Q: The target is a plastocyanin-like domain-containing protein: MPAQPWRQFEKNEMVKIKLVNQTAFPHAMHLHGHHFYELSEDGEVGDFRDTALIGARASQGILCCFDNPGNWMLHCHMLSHSMGGMKTWIKVG

The starting antibody Fv, numbered sequentially along its heavy (HC) and light (LC) chains, is: VH: QITLKESGPTLVKPTQTLTLTCSFSGFAITTLGEGVGWIRQPPGKALEWLALILGDDVKSHTTSLKTRLTISKDTSKNQVVLTMTNMDPVDTATYYCARVPFGETSRILLIPIWGQGTTVTVSS VL: ELVLTQPPSVSAAPGQKVTISCSGSSSDFAGMSVSWYQQLPGTAPKLLIYDNNKRQSGIPDRFSGSKSGTSATLGITGLQTGDEADYYCGTFVLSQLIPVFGGGTELTVL

Backbone model:
Amino acid sequence: MPAQPWRQFEKNEMVKIKLVNQTAFPHAMHLHGHHFYELSEDGEVGDFRDTALIGARASQGILCCFDNPGNWMLHCHMLSHSMGGMKTWIKVG
Amino acid sequence: QITLKESGPTLVKPTQTLTLTCSFSGFAITTLGEGVGWIRQPPGKALEWLALILGDDVKSHTTSLKTRLTISKDTSKNQVVLTMTNMDPVDTATYYCARVPFGETSRILLIPIWGQGTTVTVSS
Amino acid sequence: ELVLTQPPSVSAAPGQKVTISCSGSSSDFAGMSVSWYQQLPGTAPKLLIYDNNKRQSGIPDRFSGSKSGTSATLGITGLQTGDEADYYCGTFVLSQLIPVFGGGTELTVL
Repeated sequence: MPAQPWRQFEKNEMVKIKLVNQTAFPHAMHLHGHHFYELSEDGEVGDFRDTALIGARASQGILCCFDNPGNWMLHCHMLSHSMGGMKTWIKVG
Repeated sequence: QITLKESGPTLVKPTQTLTLTCSFSGFAITTLGEGVGWIRQPPGKALEWLALILGDDVKSHTTSLKTRLTISKDTSKNQVVLTMTNMDPVDTATYYCARVPFGETSRILLIPIWGQGTTVTVSS
Repeated sequence: ELVLTQPPSVSAAPGQKVTISCSGSSSDFAGMSVSWYQQLPGTAPKLLIYDNNKRQSGIPDRFSGSKSGTSATLGITGLQTGDEADYYCGTFVLSQLIPVFGGGTELTVL
């Protein structure tokens, strides 16, 4: 785990995040301790999930309320590899 | 002082599209922590939630009416617009817009300030 | 889909206490926060209570709220004729980002 978080949030901070997959492989992005809304291109709130599936060279907007204080793992899996993925963490509050 | 006021037609015919504007002052929808919602109330009946819009154009609509509702904002004018297609006499109601602070209270329904409401009648 | 159920009406004499219940149709309601609104005849709703038991600024302390399990309660003591109104509970269904209201309760002060 990295010594520094990817990002720190205040408790109850609402953040719109664009997840961009610039690789040639699909990814699953998983955030521990929180759920988030998937957003359509025009900002409509969709499914409420803890994992986003992002196709090769695609992007997905999400809306997250960081209402759970603590240090939480954020990791990404390459769905088409036998091993791989990236791990980082966020700090809330 | 925070205020909201609804404007639009008071009479529409069945099948027409209703467009309502909420004009507000004293706050802005520039962050995800501020929102404006629309609620309606048929005569003698209960409150019914319709739609919400937050800063950065994040929005939601009540499931039963989602295909008929569009909500949008013009941040420079402090206005929110609700459009409802294919109006029917059962849609006759008083329509309210309201401030929905969301950031610090994101898991809590908090509607501290409502407009006065506008009555819309749907009739031939 | 959550339904909030309130009694259609309640009544009590001036000076008395009344309670108005709000019951959720799903066990998920136990973890949700409730707000309460007063609607005087011919007016827009007014926030009384939020987050189960917190009074909005300017609301007298004779209005109180509580929640236990899937049931929430608005209490009004020292009833006044000016309290005759409709009362609504509401909650925020976070998974859908959609508020839900109860069916409303008509309070009559006899």

A: The structures and binding effects are all model predictions, so experiments might show something different.

Q: The first variant combines HC G103Y, HC S106T and LC S95G. In CDR-H3, Gly103 grazes target Asn12 and Ser106 rests on target Cys65, while Ser95 in CDR-L3 meets target Phe48. What happens?

A: The modelled interaction gets much weaker, so the start remains the current lead. No reliable bound arrangement emerges, and the blame cannot be assigned to any one swap.

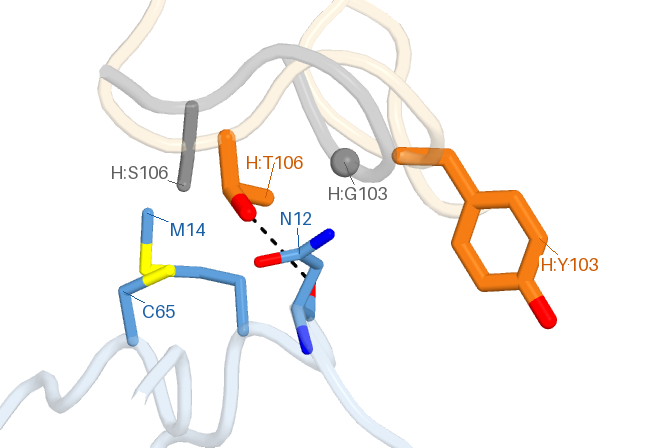
HC S106T and G103Y near target Asn12, Met14 and Cys65, with old side chains gray, new ones orange and target residues blue. Only one of the repeated predictions is pictured each time, with dashes for its possible hydrogen bonds; a bond that most other predictions lack is treated as absent in the text.

Q: What about HC D56E in CDR-H2? Asp56 lies against target Lys16, making a salt bridge and a backbone hydrogen bond.

A: It is predicted to strengthen binding and becomes the current lead. Glu56 keeps the packing and hydrogen bond but loses the salt bridge, so the contacts don't explain the gain.

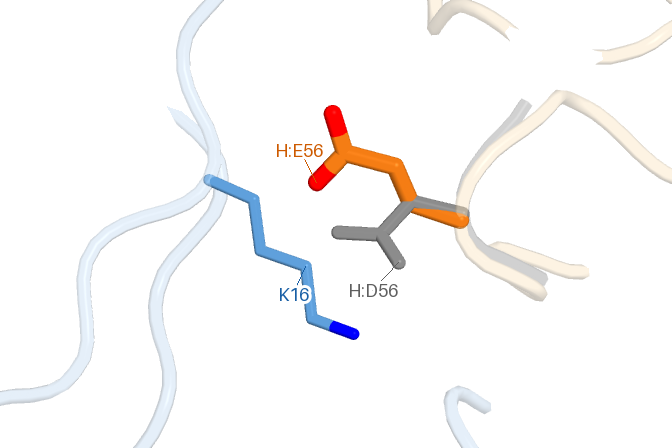
HC D56E beside target Lys16.

Q: LC Leu97, in CDR-L3, sits against target Tyr37 and Val45. How does L97K fare?

A: It is expected to hurt badly and is dropped. Lys97 instead touches target Gly46 and forms a salt bridge with target Asp47. Other contacts rearrange, with LC Leu94 losing its backbone hydrogen bond to target Tyr37. The patch that held leucine probably suits a charge poorly.

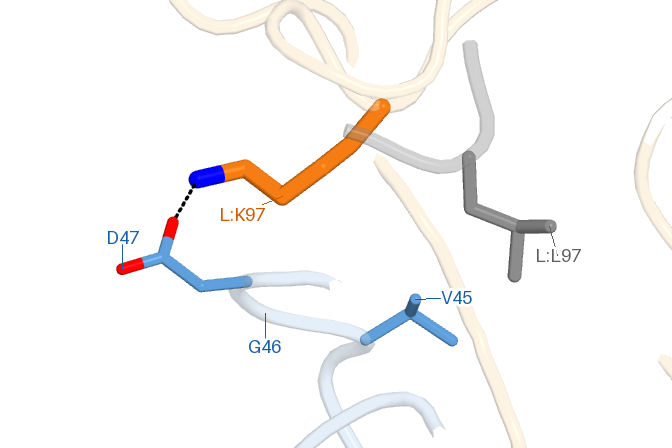
LC L97K with target Val45, Gly46 and Asp47, the old binder overlaid on the new pose.

Q: Suppose HC V58A, LC S95T and LC L97R come together. On the target, CDR-H2's Val58 touches Leu39 and Leu63, LC Ser95 touches Phe48, and LC Leu97 touches Tyr37 and Val45.

A: Predicted binding weakens sharply, and the current lead stands. The complex cannot be placed with confidence. Another positive charge at LC 97 is a plausible cause, though this variant doesn't isolate it.

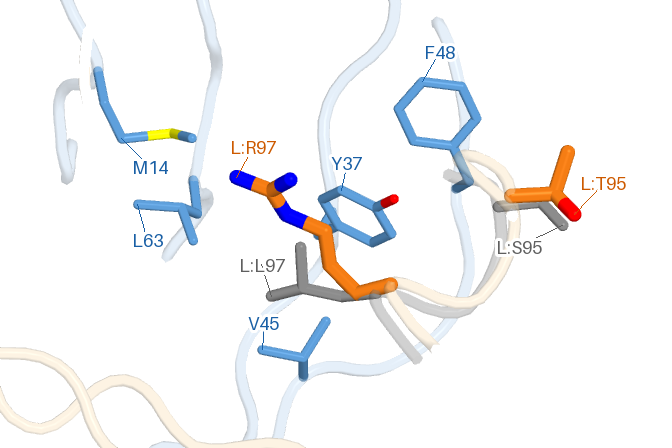
LC L97R and S95T near target Tyr37, Val45 and Phe48.

Q: And LC S95A alone, where serine leans on target Phe48?

A: The modelled interaction is essentially unchanged, so serine stays. Alanine meets the same ring, suggesting the hydroxyl is dispensable.

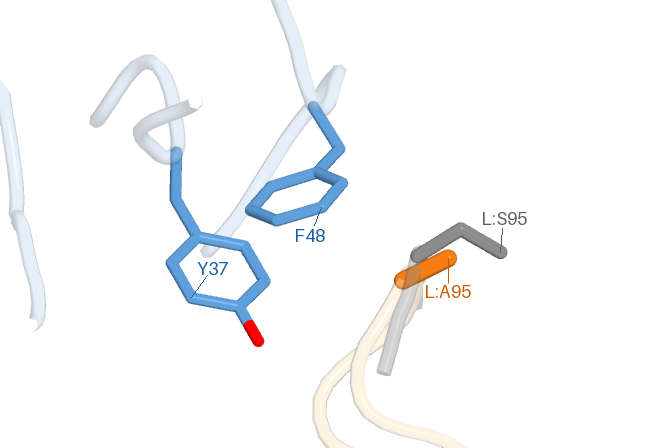
LC S95A beside target Tyr37 and Phe48.

Q: What if LC S95G removes that side chain from target Phe48 altogether?

A: It is expected neither to help nor to hurt, and isn't kept. Glycine only brushes target Tyr37 and Phe48, so this packing seems to matter little. The first variant's loss therefore probably involves its HC swaps.

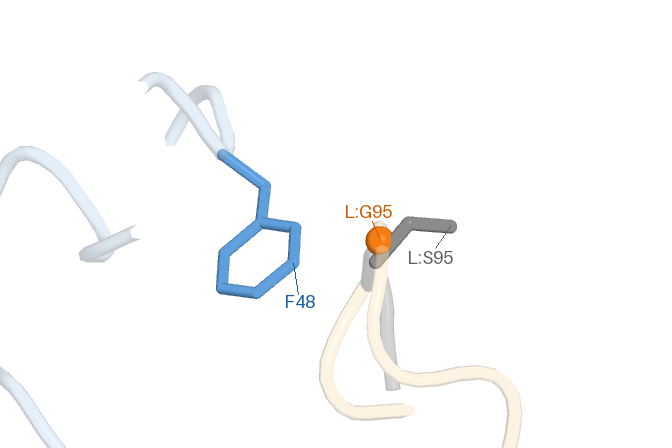
LC S95G next to target Phe48.

Q: HC Glu104, in CDR-H3, hardly reaches target Asn12. What does E104H do?

A: Predicted binding holds level, and Glu104 remains. Histidine skims target Glu10, Lys11, Asn12 and Glu13, apparently too lightly to matter.

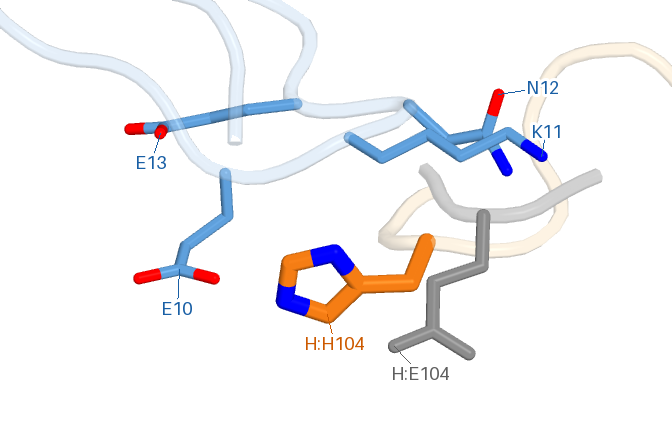
HC E104H near target Glu10, Lys11, Asn12 and Glu13.

Q: In the same loop, HC Phe102 presses on target Met14. How about F102I?

A: No real change is predicted, so the current lead keeps phenylalanine. Isoleucine also covers target Met14, which suggests a nonpolar side chain suffices without a ring.

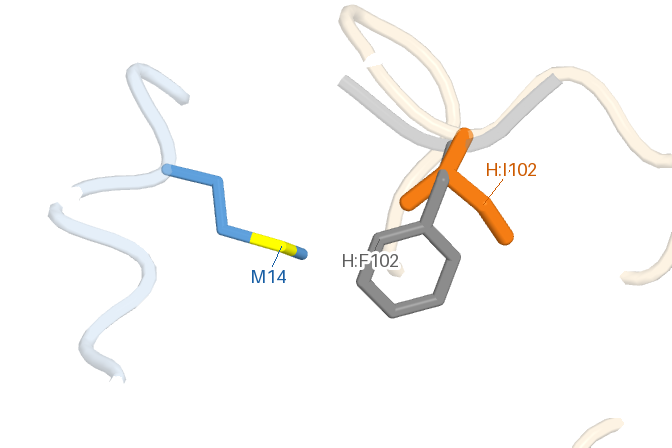
HC F102I beside target Met14.

Q: HC His61, in CDR-H2, lies against target Glu44 with backbone and side-chain hydrogen bonds. What follows from H61Y?

A: The modelled interaction is about as strong, and His61 stays. Tyrosine still touches target Glu44, but the hydrogen bonds go, as does the contact from HC framework Lys66. Those bonds may contribute little overall, perhaps because water competes for them.

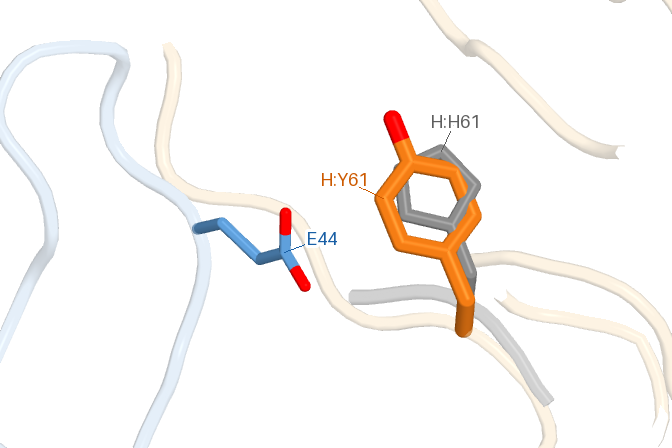
HC H61Y beside target Glu44.

Q: What about HC S106P, at the CDR-H3 serine resting on target Cys65?

A: This swap is expected to help, and it joins HC D56E in the current lead. Proline keeps that contact and adds target Asn12. Its ring offers more packing surface and restricts the backbone, either of which could explain the gain.

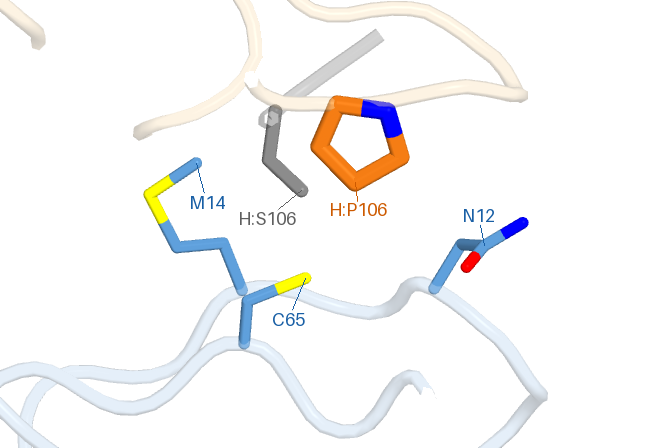
HC S106P among target Asn12, Met14 and Cys65.

Q: LC L97F puts a ring where leucine meets target Tyr37 and Val45. What is the result?

A: Predicted binding is about the same, so the swap isn't adopted here. Phenylalanine keeps both contacts and reaches target Met14 and Leu63, while LC Ser95 leaves target Phe48. The patch seems to accept either hydrophobic residue, without rewarding wider contact in itself.

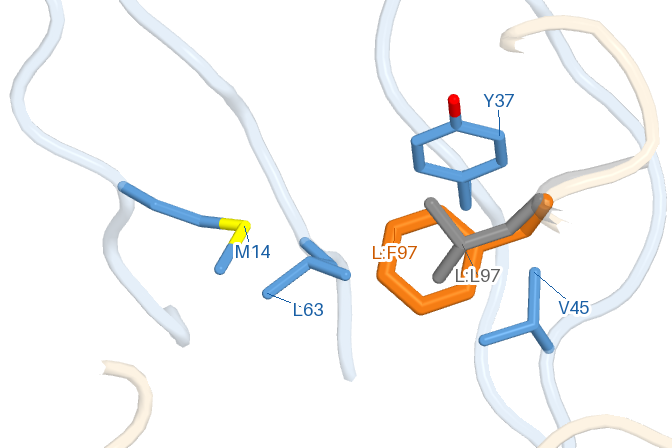
LC L97F with target Met14, Tyr37, Val45 and Leu63.

Q: Now take HC G33M, LC L94R and LC L97F together. Gly33, in CDR-H1, has no lasting target contact. Leu94, in CDR-L3, makes a backbone hydrogen bond to target Tyr37 and touches target Phe48, while LC Leu97 meets target Tyr37 and Val45.

A: The modelled interaction gets stronger, and all three enter the current lead. LC Arg94 keeps leucine's contacts and adds a salt bridge to target Asp67. LC Phe97 again extends to target Met14 and Leu63, while HC Met33 finds no steady partner. Packing is lost between HC Leu32 and target Lys16, HC Val58 and target Leu39, and LC Ser95 and target Phe48.

Since LC L97F alone is neutral, the salt bridge is an appealing explanation, but no variant separates LC L94R from HC G33M or from a joint effect.

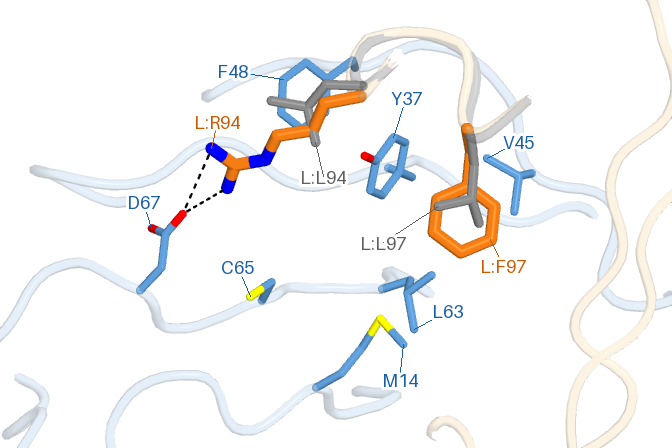
LC L97F and L94R with target residues including Met14, Tyr37, Phe48 and Asp67.

Q: HC Lys59, in CDR-H2, pairs its backbone with those of target Gly43 and Val45, hydrogen-bonds to target Asp42's backbone and touches target Glu44. How does K59T do?

A: It is predicted to make little difference, and lysine is retained. Threonine loses the bond to target Asp42 and gains one to target Glu44. The backbone pairing survives, and may matter more than the side chain.

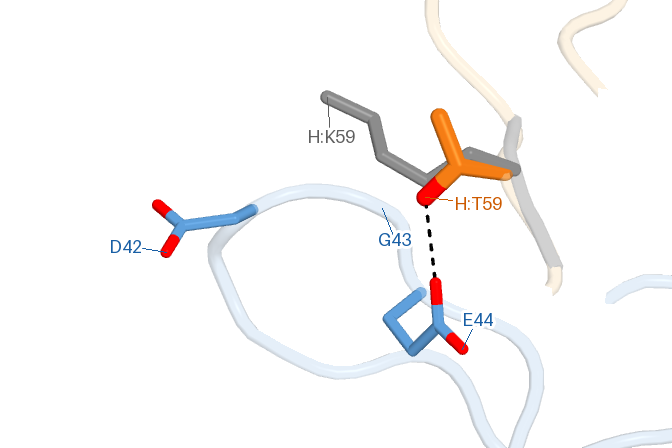
HC K59T beside target Asp42, Gly43 and Glu44.

Q: Nearby, HC Asp57 just grazes target Asp42 and Gly43. What about D57Y?

A: It is predicted to weaken binding and is set aside. Tyrosine lies against target Lys16, Asp42 and Gly43 and hydrogen-bonds to target Glu41's backbone. However, HC Glu56 loses its bond to target Lys16, HC Leu32 leaves target Leu63, and HC Lys59 leaves target Glu44. The ring probably makes room at its neighbors' expense.

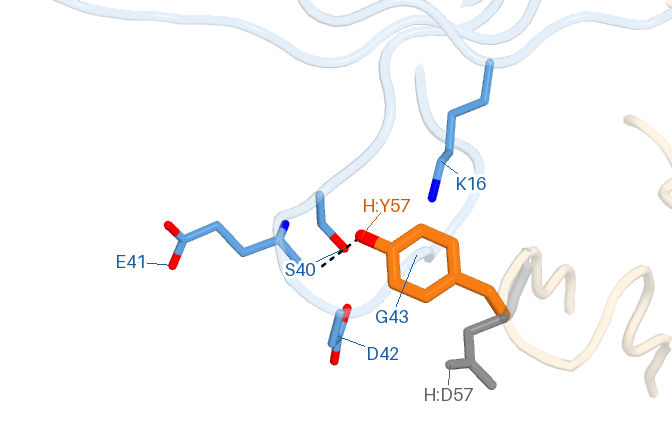
HC D57Y near target Lys16, Glu41, Asp42 and Gly43.

Q: HC Val58 now only brushes target Lys16, Leu39, Gly43, Val45 and Leu63. What does V58Y bring?

A: The modelled interaction gets far weaker, so valine stays. Tyrosine hydrogen-bonds to target Lys16 and presses against it and target Leu39 and Gly43, while LC Ser95 regains target Phe48. Yet HC Glu56 again loses its hydrogen bond, HC Leu32 leaves target Val15, and LC Phe97 leaves target Met14. The space is likely too small for tyrosine.

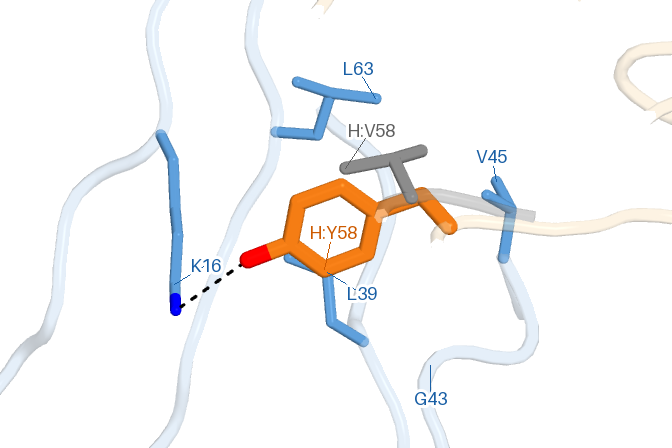
HC V58Y among target Lys16, Leu39, Gly43, Val45 and Leu63.

Q: Which variant ranks highest overall?

A: The one carrying HC G33M, D56E and S106P with LC L94R and L97F. It is predicted to bind far more strongly than the start, with moderate confidence in the modelled interface.

Its sequence is: VH: QITLKESGPTLVKPTQTLTLTCSFSGFAITTLMEGVGWIRQPPGKALEWLALILGEDVKSHTTSLKTRLTISKDTSKNQVVLTMTNMDPVDTATYYCARVPFGETPRILLIPIWGQGTTVTVSS VL: ELVLTQPPSVSAAPGQKVTISCSGSSSDFAGMSVSWYQQLPGTAPKLLIYDNNKRQSGIPDRFSGSKSGTSATLGITGLQTGDEADYYCGTFVRSQFIPVFGGGTELTVL

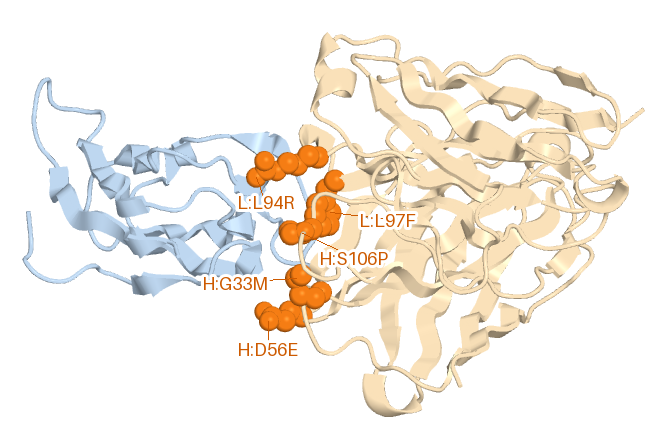
The final complex, with the target pale blue, the binder pale orange and side chains that differ from the start as orange spheres.

Q: What does this target want from a binder?

A: The predictions favor hydrophobic cover over target Met14, Val15, Tyr37, Val45 and Leu63, supplied by HC Leu32, phenylalanine or isoleucine at HC 102, and leucine or phenylalanine at LC 97. They favor glutamate at HC 56 beside target Lys16, and proline at HC 106 against target Asn12 and Cys65. The top design also pairs HC 59's backbone with target Gly43 and Val45, and offers target Asp67 both HC Arg107 and LC Arg94, although the latter's own contribution is uncertain.

HC 59, 61 and 104 tolerate the swaps tried, and LC 95 accepts alanine or glycine. The predictions disfavor positive charge at LC 97 and bulky tyrosine at HC 57 or 58, where new contacts come at the cost of existing ones.